Researcher: The target is a DUF192 domain-containing protein from Candidatus Altarchaeota: MTNKTQDFAISENAKLADSFFGRFRGLMLSAPKDIVLVSPKETIAHSSIHMLFMRFPIDVIWLSSEMVVVDIQRKLKPNTMKISKPQKAAKYVVEIGHGDAGKTKIGDTLGFI

The starting nanobody, numbered sequentially along its chain, is: QVQLQESGGGLVQPGGSLRLSCAASGFTGNDGYLSWVRQAPGEGREWVSSIKLSGGGIYYADSVKGRFTIARDNVKNTLYLLMDSLKSDDTAVYYCAKINFIYYYGPMTVYWGQGTQVTVSS

Structure prediction before any mutation:
Amino acid sequence: MTNKTQDFAISENAKLADSFFGRFRGLMLSAPKDIVLVSPKETIAHSSIHMLFMRFPIDVIWLSSEMVVVDIQRKLKPNTMKISKPQKAAKYVVEIGHGDAGKTKIGDTLGFI
Amino acid sequence: QVQLQESGGGLVQPGGSLRLSCAASGFTGNDGYLSWVRQAPGEGREWVSSIKLSGGGIYYADSVKGRFTIARDNVKNTLYLLMDSLKSDDTAVYYCAKINFIYYYGPMTVYWGQGTQVTVSS
Repeated sequence: MTNKTQDFAISENAKLADSFFGRFRGLMLSAPKDIVLVSPKETIAHSSIHMLFMRFPIDVIWLSSEMVVVDIQRKLKPNTMKISKPQKAAKYVVEIGHGDAGKTKIGDTLGFI
Repeated sequence: QVQLQESGGGLVQPGGSLRLSCAASGFTGNDGYLSWVRQAPGEGREWVSSIKLSGGGIYYADSVKGRFTIARDNVKNTLYLLMDSLKSDDTAVYYCAKINFIYYYGPMTVYWGQGTQVTVSS
């Protein structure tokens, strides 16, 4: 995952979890890693996430279908009972468990490596 | 109507044990999780342990793994939390909860009990 606007790599290892099980589990019960999740529908509700069964904190970047950052939340604690919602509807949810989002900000355009 | 009533909280010394109970009724089928969630003073609510109603899993937060045991009596519809080796950091209100979700995203519904106080102090 690359920040094209600011020209740096956010994660070299973030993979698109487009499989049924990847969409089902996300990073629940896993070791720290980075993943890109595809929302089934571009809405706030379908791109909202929970931190249940997580084992490590994550940075989260919400992307529109145009790969534009619509929201960022940093160092979400595992196993909190809050649902983390983006400010705007998102199509992609980037979860970073190995590293951080760096200087990425709302309005940046991202891309896959 | 989902009804959840906790009991068994109290004052215990560090290293001690407690067993919490939750009478759970008003739901049918095997959807979701019966769970324990705690809230320490001045903190948000923190998930502790869950048992999947369909029978496929028992899960613990890393902070309690090896010390706490969740169990369910299906005949009595009672959820238990056996807490061993208690620490001062375990001081909290403990809630019984029914948590419904399918995926890591999207709707999550939580039904809450009223809570029971656990205090670990010398």

Modeller: All structures and binding effects here are computed predictions, not experimental measurements.

Researcher: What does I99L+Y103F do in the binder's CDR3?

Modeller: Predicted binding is weaker. In the baseline, our starting design, I99 rests against target L52, while Y103 touches target F24 and hydrogen-bonds through its backbone to target H50. The variant has no reliable bound structure, so neither the reshaped aliphatic side chain nor the missing hydroxyl can be singled out. Neither mutation is kept.

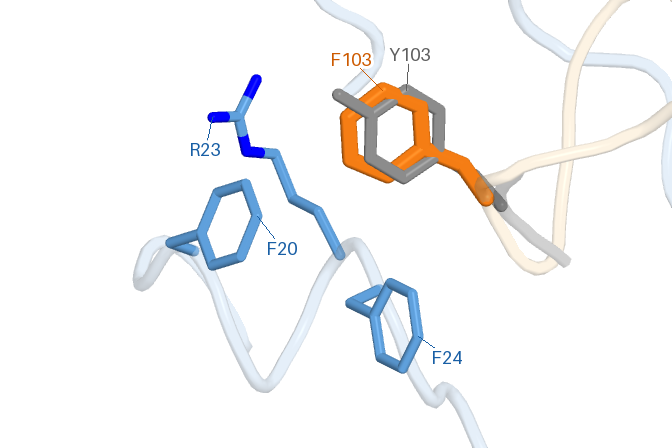
Binder Y103F near target F20, R23 and F24, with the old side chain gray, the new one orange and target residues blue. Here and below, any dashes link polar atoms that lie close in one sampled model; the text follows the consensus of the predictions, so the two can differ.

Researcher: What about V110E, also in CDR3?

Modeller: It is predicted to be harmful, so valine stays. V110 only grazes target M81, and with glutamate the binder cannot be placed with confidence. A charge may be unwelcome near this methionine, which binder V37 and W112 also contact.

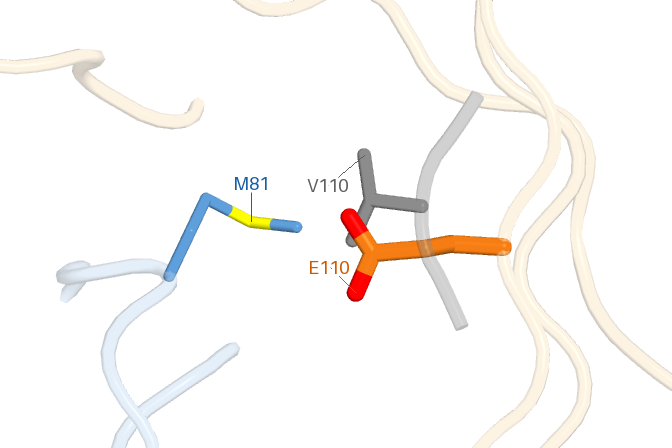
Binder V110E beside target M81.

Researcher: How does F101W+Y103N fare?

Modeller: The modelled interaction gets weaker, and the baseline stands. F101 in CDR3 nestles among target M28, H50, L52 and F53. Tryptophan might crowd that site, while asparagine at 103 offers target F24 little hydrophobic surface. Both ideas are inferences, since the variant's contacts are uncertain.

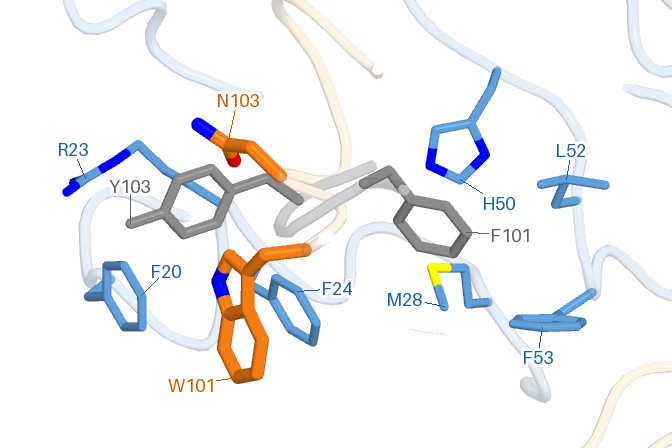
Binder F101W+Y103N with target F24, M28, H50, L52 and F53.

Researcher: And Y103M+G106E?

Modeller: Predicted binding is reduced, so both are dropped. G106 in CDR3 forms a backbone-to-backbone hydrogen bond with target S48. Glutamate adds charge and restricts the backbone there, while methionine removes the ring beside target F24. No dependable pose emerges to show which matters.

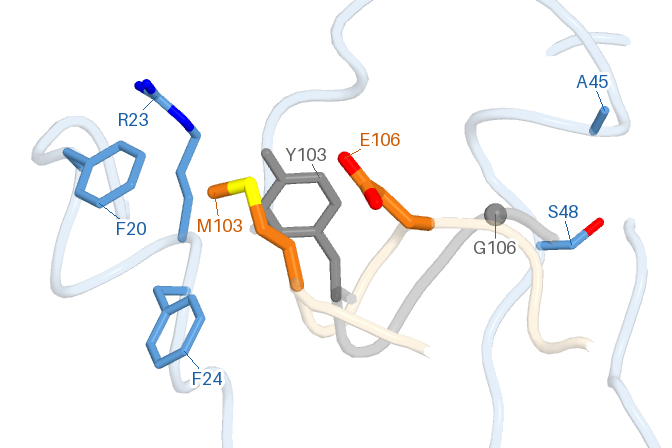
Binder Y103M+G106E with target F20, R23, F24, A45 and S48.

Researcher: What happens with Y59F+Y105E?

Modeller: Predicted binding is essentially unchanged. In CDR2, F59 lies against target L29 and F53 as tyrosine does, suggesting that the hydroxyl is dispensable. In CDR3, Y105 touches target R23 and P40, whereas E105 meets target L37 and I49 and hydrogen-bonds to S39. Nearby, binder Y103 and Y104 each lose a backbone hydrogen bond to target H50, while Y104 gains one to target R23. Gains and losses may cancel, and the baseline stays.

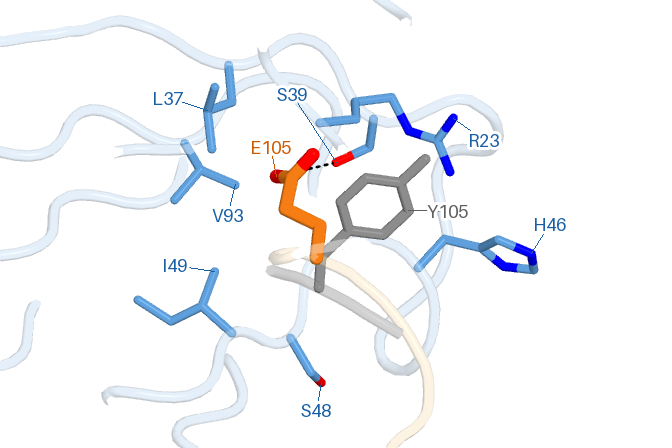
Binder Y105E among target R23, L37, S39, I49 and V93.

Researcher: What does S50M+I99L do?

Modeller: This variant is predicted to bind more weakly and is set aside. Binder S50 in CDR2 touches target F53, and binder I99 touches the neighbouring L52. Methionine could be too long for that space, but the new arrangement is unresolved. I99L also appears in an earlier weaker variant, though never alone.

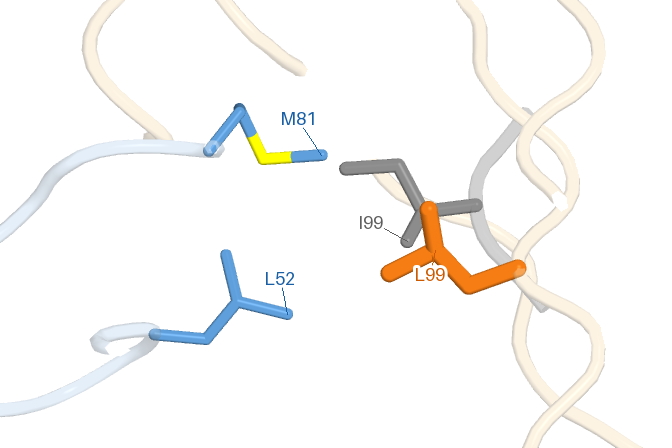
Binder I99L with target L52 and M81.

Researcher: How about Y33L+I102K?

Modeller: The pair is predicted to be harmful and is not kept. Y33 in CDR1 leans on target F53, while I102 in CDR3 just brushes target F24. Losing an aromatic partner for F53 is a plausible cost, but without a trustworthy pose or separate variants, the added charge cannot be excluded.

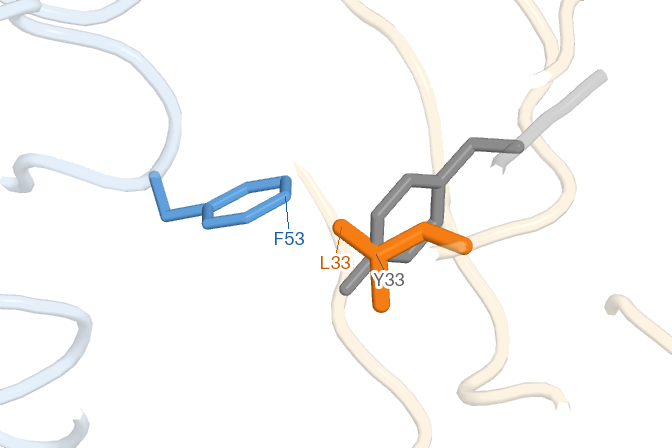
Binder Y33L beside target F53.

Researcher: What does G106I do alone?

Modeller: Predicted binding is weaker, so the baseline keeps glycine. The bound geometry becomes uncertain, including the backbone hydrogen bond to target S48. Isoleucine branches right beside the backbone, which may be awkward where the two chains come so close.

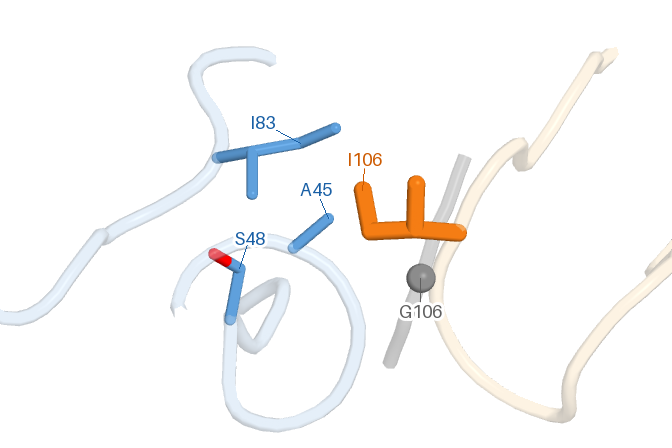
Binder G106I with target A45, S48 and I83.

Researcher: And Y59Q?

Modeller: The modelled interaction gets weaker, and the mutation is dropped. Tyrosine covers target L29 and F53, whereas the glutamine variant has no convincing placement. Since phenylalanine preserves those contacts, I infer that this patch prefers a hydrophobic partner to a polar amide.

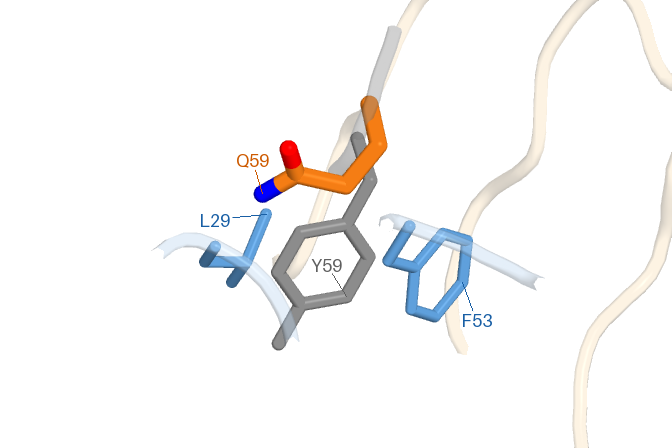
Binder Y59Q with target L29 and F53.

Researcher: What comes of I102P+T109S in CDR3?

Modeller: Predicted binding is reduced, leaving the baseline as it is. I102 makes only glancing contact with target F24, T109 has no consistent target partner, and the variant's pose is unreliable. Contacts therefore don't explain the result, although proline might distort the loop.

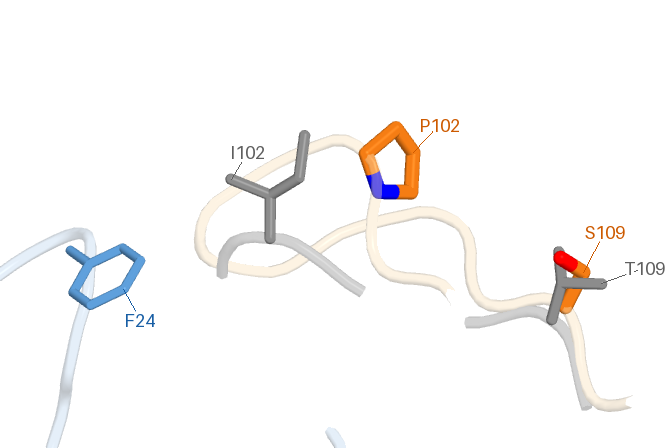
Binder I102P+T109S laid onto the earlier design's pose, with target F24.

Researcher: How does Y105F+M108V fare?

Modeller: It is predicted to bind more weakly, so the pair is not adopted. Y105 contacts target R23 and P40, and M108 in CDR3 reaches target H50, L52 and I83. The shorter valine might not span that surface, but the new contacts are unclear and this variant cannot separate the two mutations.

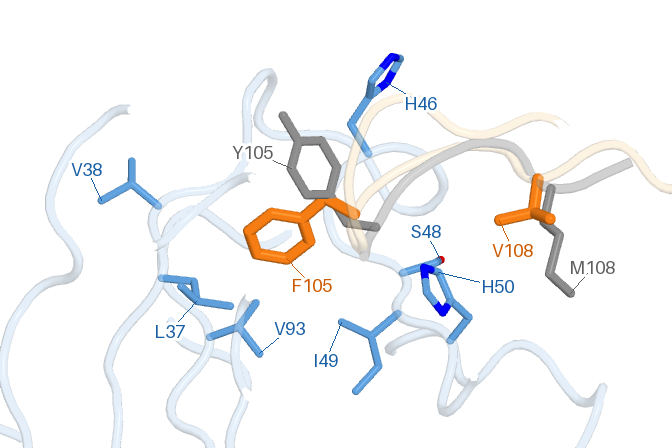
Binder Y105F+M108V with target L37, V38, I49, H50 and V93.

Researcher: What about Y59L+Y104H?

Modeller: Predicted binding is stronger, and this variant becomes the baseline. L59 keeps the hydrophobic contacts with target L29 and F53. In CDR3, H104 retains the backbone hydrogen bonds to target F24 and H50. It gives up tyrosine's packing against target R23, R25 and L37, but hydrogen-bonds to target E95 and, through its side chain, to the backbone of H50. Binder I99 also picks up target M81.

Histidine's compact ring can both donate and accept hydrogen bonds, which may suit this partly polar site. Still, the gain belongs to the pair.

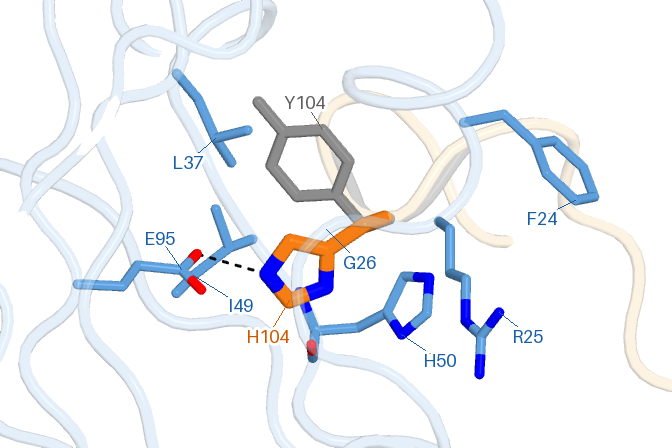
Binder Y104H among target F24, G26, I49, H50 and E95.

Researcher: What does I102R+Y105F do?

Modeller: The pair is predicted to be helpful, and both join the baseline. R102 has no stable target contact, where isoleucine skims target F24. F105 keeps target P40 and, in place of R23, meets target L37, V38, S39, S47, I49 and V93. Elsewhere, binder M108 gains target M81 and binder F101 loses target M28.

Removing the hydroxyl may let the ring settle into a largely hydrophobic pocket. Y105F is never tested alone, however, and its earlier weaker result could reflect either M108V or the different baseline.

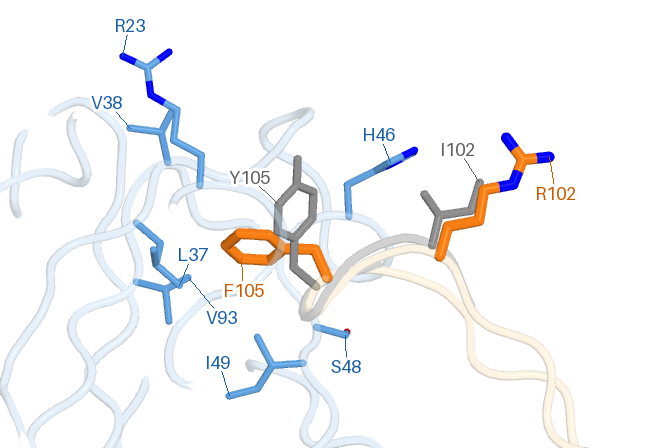
Binder I102R+Y105F with target R23, L37, V38, I49 and V93.

Researcher: And H104G+M108L?

Modeller: Predicted binding is much weaker, so neither is kept. Glycine removes the ring that hydrogen-bonds to target E95 and H50, and may loosen the loop. Leucine replaces a flexible methionine touching target H50, M81 and I83. Losing histidine seems a likely cost, but there is no credible pose to confirm it.

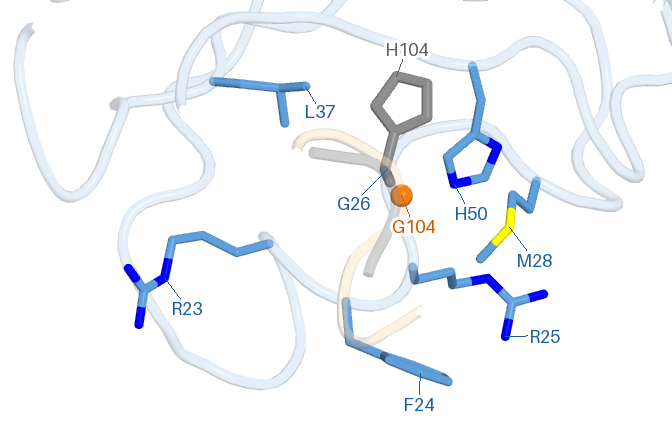
Binder H104G with target R23, F24, R25, G26 and H50.

Researcher: What happens with Y33N+V110I?

Modeller: The modelled interaction gets far weaker, and the baseline holds. There, Y33 sits against target F53 and V110 now sits against target M81, but N33 and I110 hardly reach those partners. Binder I99 and M108 also lose M81, although binder F105 gains target H46. Poorer packing at two hydrophobic spots may explain the drop, with each mutation's share unknown.

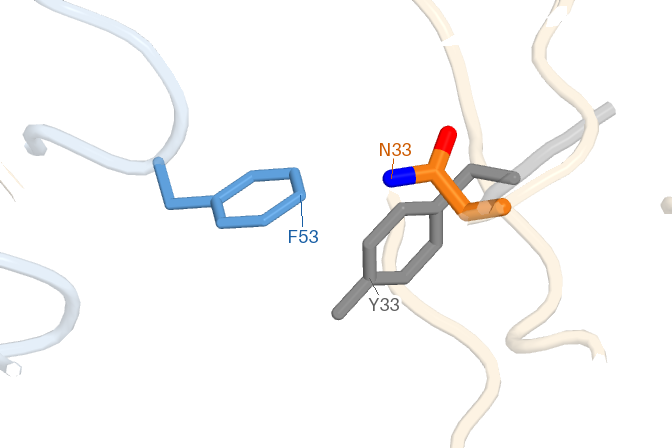
Binder Y33N beside target F53.

Researcher: How about G106M?

Modeller: Predicted binding is improved, and M106 enters the baseline. It keeps glycine's backbone hydrogen bond to target S48 and adds packing against target S48 and I83, while binder M108 lets go of target M81 and I83. Here a single mutation earns the credit. Being uncharged and unbranched, methionine may fit where glutamate and isoleucine do not, though those variants come from an earlier baseline and glutamate has a partner mutation.

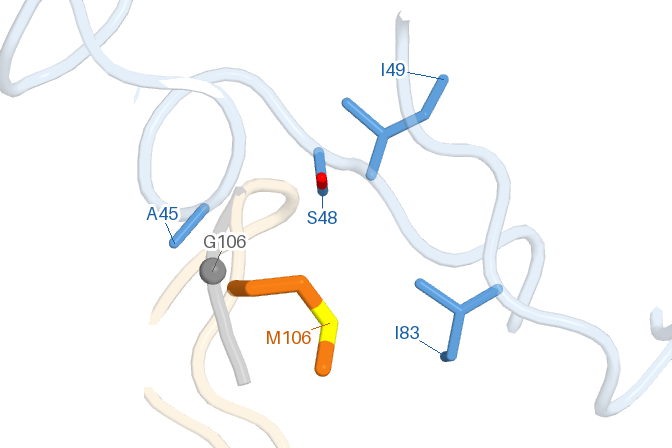
Binder G106M with target A45, S48, I49 and I83.

Researcher: What does H104Y+M108L do?

Modeller: This variant is predicted to bind far more weakly and is discarded. Y104 still hydrogen-bonds to target E95, so that bond alone is not enough. Histidine's hydrogen bonds to target H50 and R23 disappear, as do the backbone bonds from binder Y103 to target H50 and from binder M106 to target S48. L108 keeps target H50 and adds I83. The larger ring may push the loop out of alignment, although leucine could contribute.

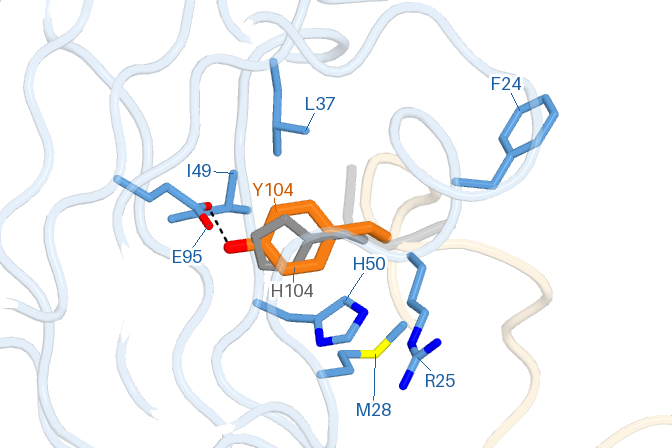
Binder H104Y among target F24, M28, L37, I49, H50 and E95.

Researcher: How does L59F+H104N fare?

Modeller: Predicted binding is greatly reduced, so L59 and H104 remain. The variant cannot be positioned reliably. Phenylalanine at 59 contacts target L29 and F53 in an earlier variant, just as leucine does, so suspicion falls more on asparagine. It may be too short to bridge target H50 and E95 as histidine does.

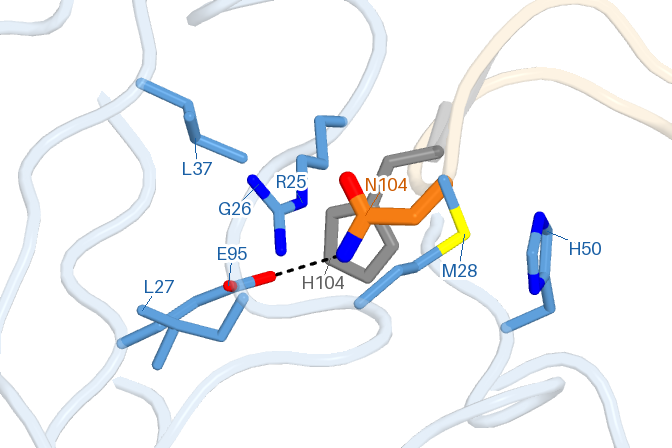
Binder H104N with target R25, G26, M28, H50 and E95.

Researcher: What about Y33K+Y103L?

Modeller: The pair is predicted to be very harmful and is not carried forward. Y33 contacts target F53, while Y103 now lies against target R23 and F24, with its backbone bonded to target H50. Lysine brings charge to a hydrophobic contact, and leucine removes a broad ring. Either could matter, and the new contacts cannot be assigned.

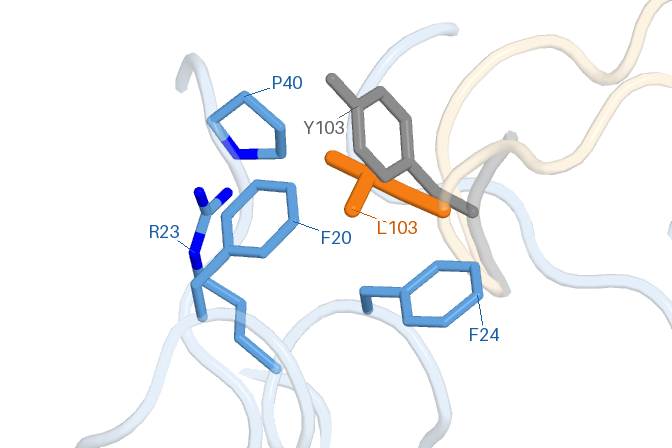
Binder Y103L with target F20, R23, F24 and P40.

Researcher: Which design is best overall?

Modeller: The one carrying Y59L+I102R+Y104H+Y105F+G106M. Its interface is modelled with confidence, and its predicted binding is much stronger than the starting design's: QVQLQESGGGLVQPGGSLRLSCAASGFTGNDGYLSWVRQAPGEGREWVSSIKLSGGGILYADSVKGRFTIARDNVKNTLYLLMDSLKSDDTAVYYCAKINFRYHFMPMTVYWGQGTQVTVSS

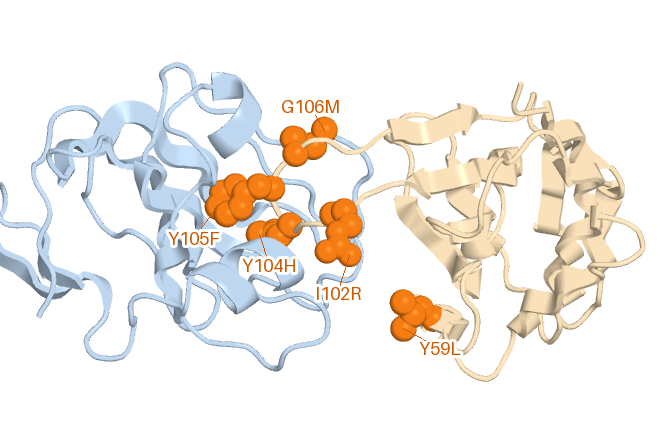
The whole final complex, with the target pale blue, the binder pale orange and side chains that differ from the start as orange spheres.

Researcher: What does this target want from a binder?

Modeller: The predictions favor a CDR3 whose backbone hydrogen-bonds to target R23, F24, S48 and H50. Along it, they favor histidine at 104 to bridge target H50 and E95, phenylalanine at 105 for the pocket around target L37, I49 and V93, and a flexible methionine at 106 reaching target I83. Of these, only the methionine's benefit is isolated.

They also favor hydrophobic cover for target L29, L52 and F53, supplied by the rings of binder Y33, W47 and F101 together with L59 and I99. Binder Y103 and M108 seem worth preserving, although they are only ever changed in pairs. In the binder's unmutated framework, V37, R45 and W112 surround target M81, while E43 and D62 form salt bridges with target K77 and R55, respectively.

The predictions disfavor glutamine at binder position 59, glutamate at 110 and branched isoleucine at 106. With less certainty about the individual cause, they also argue against removing the rings at 33 and 103, putting proline at 102, or replacing histidine at 104.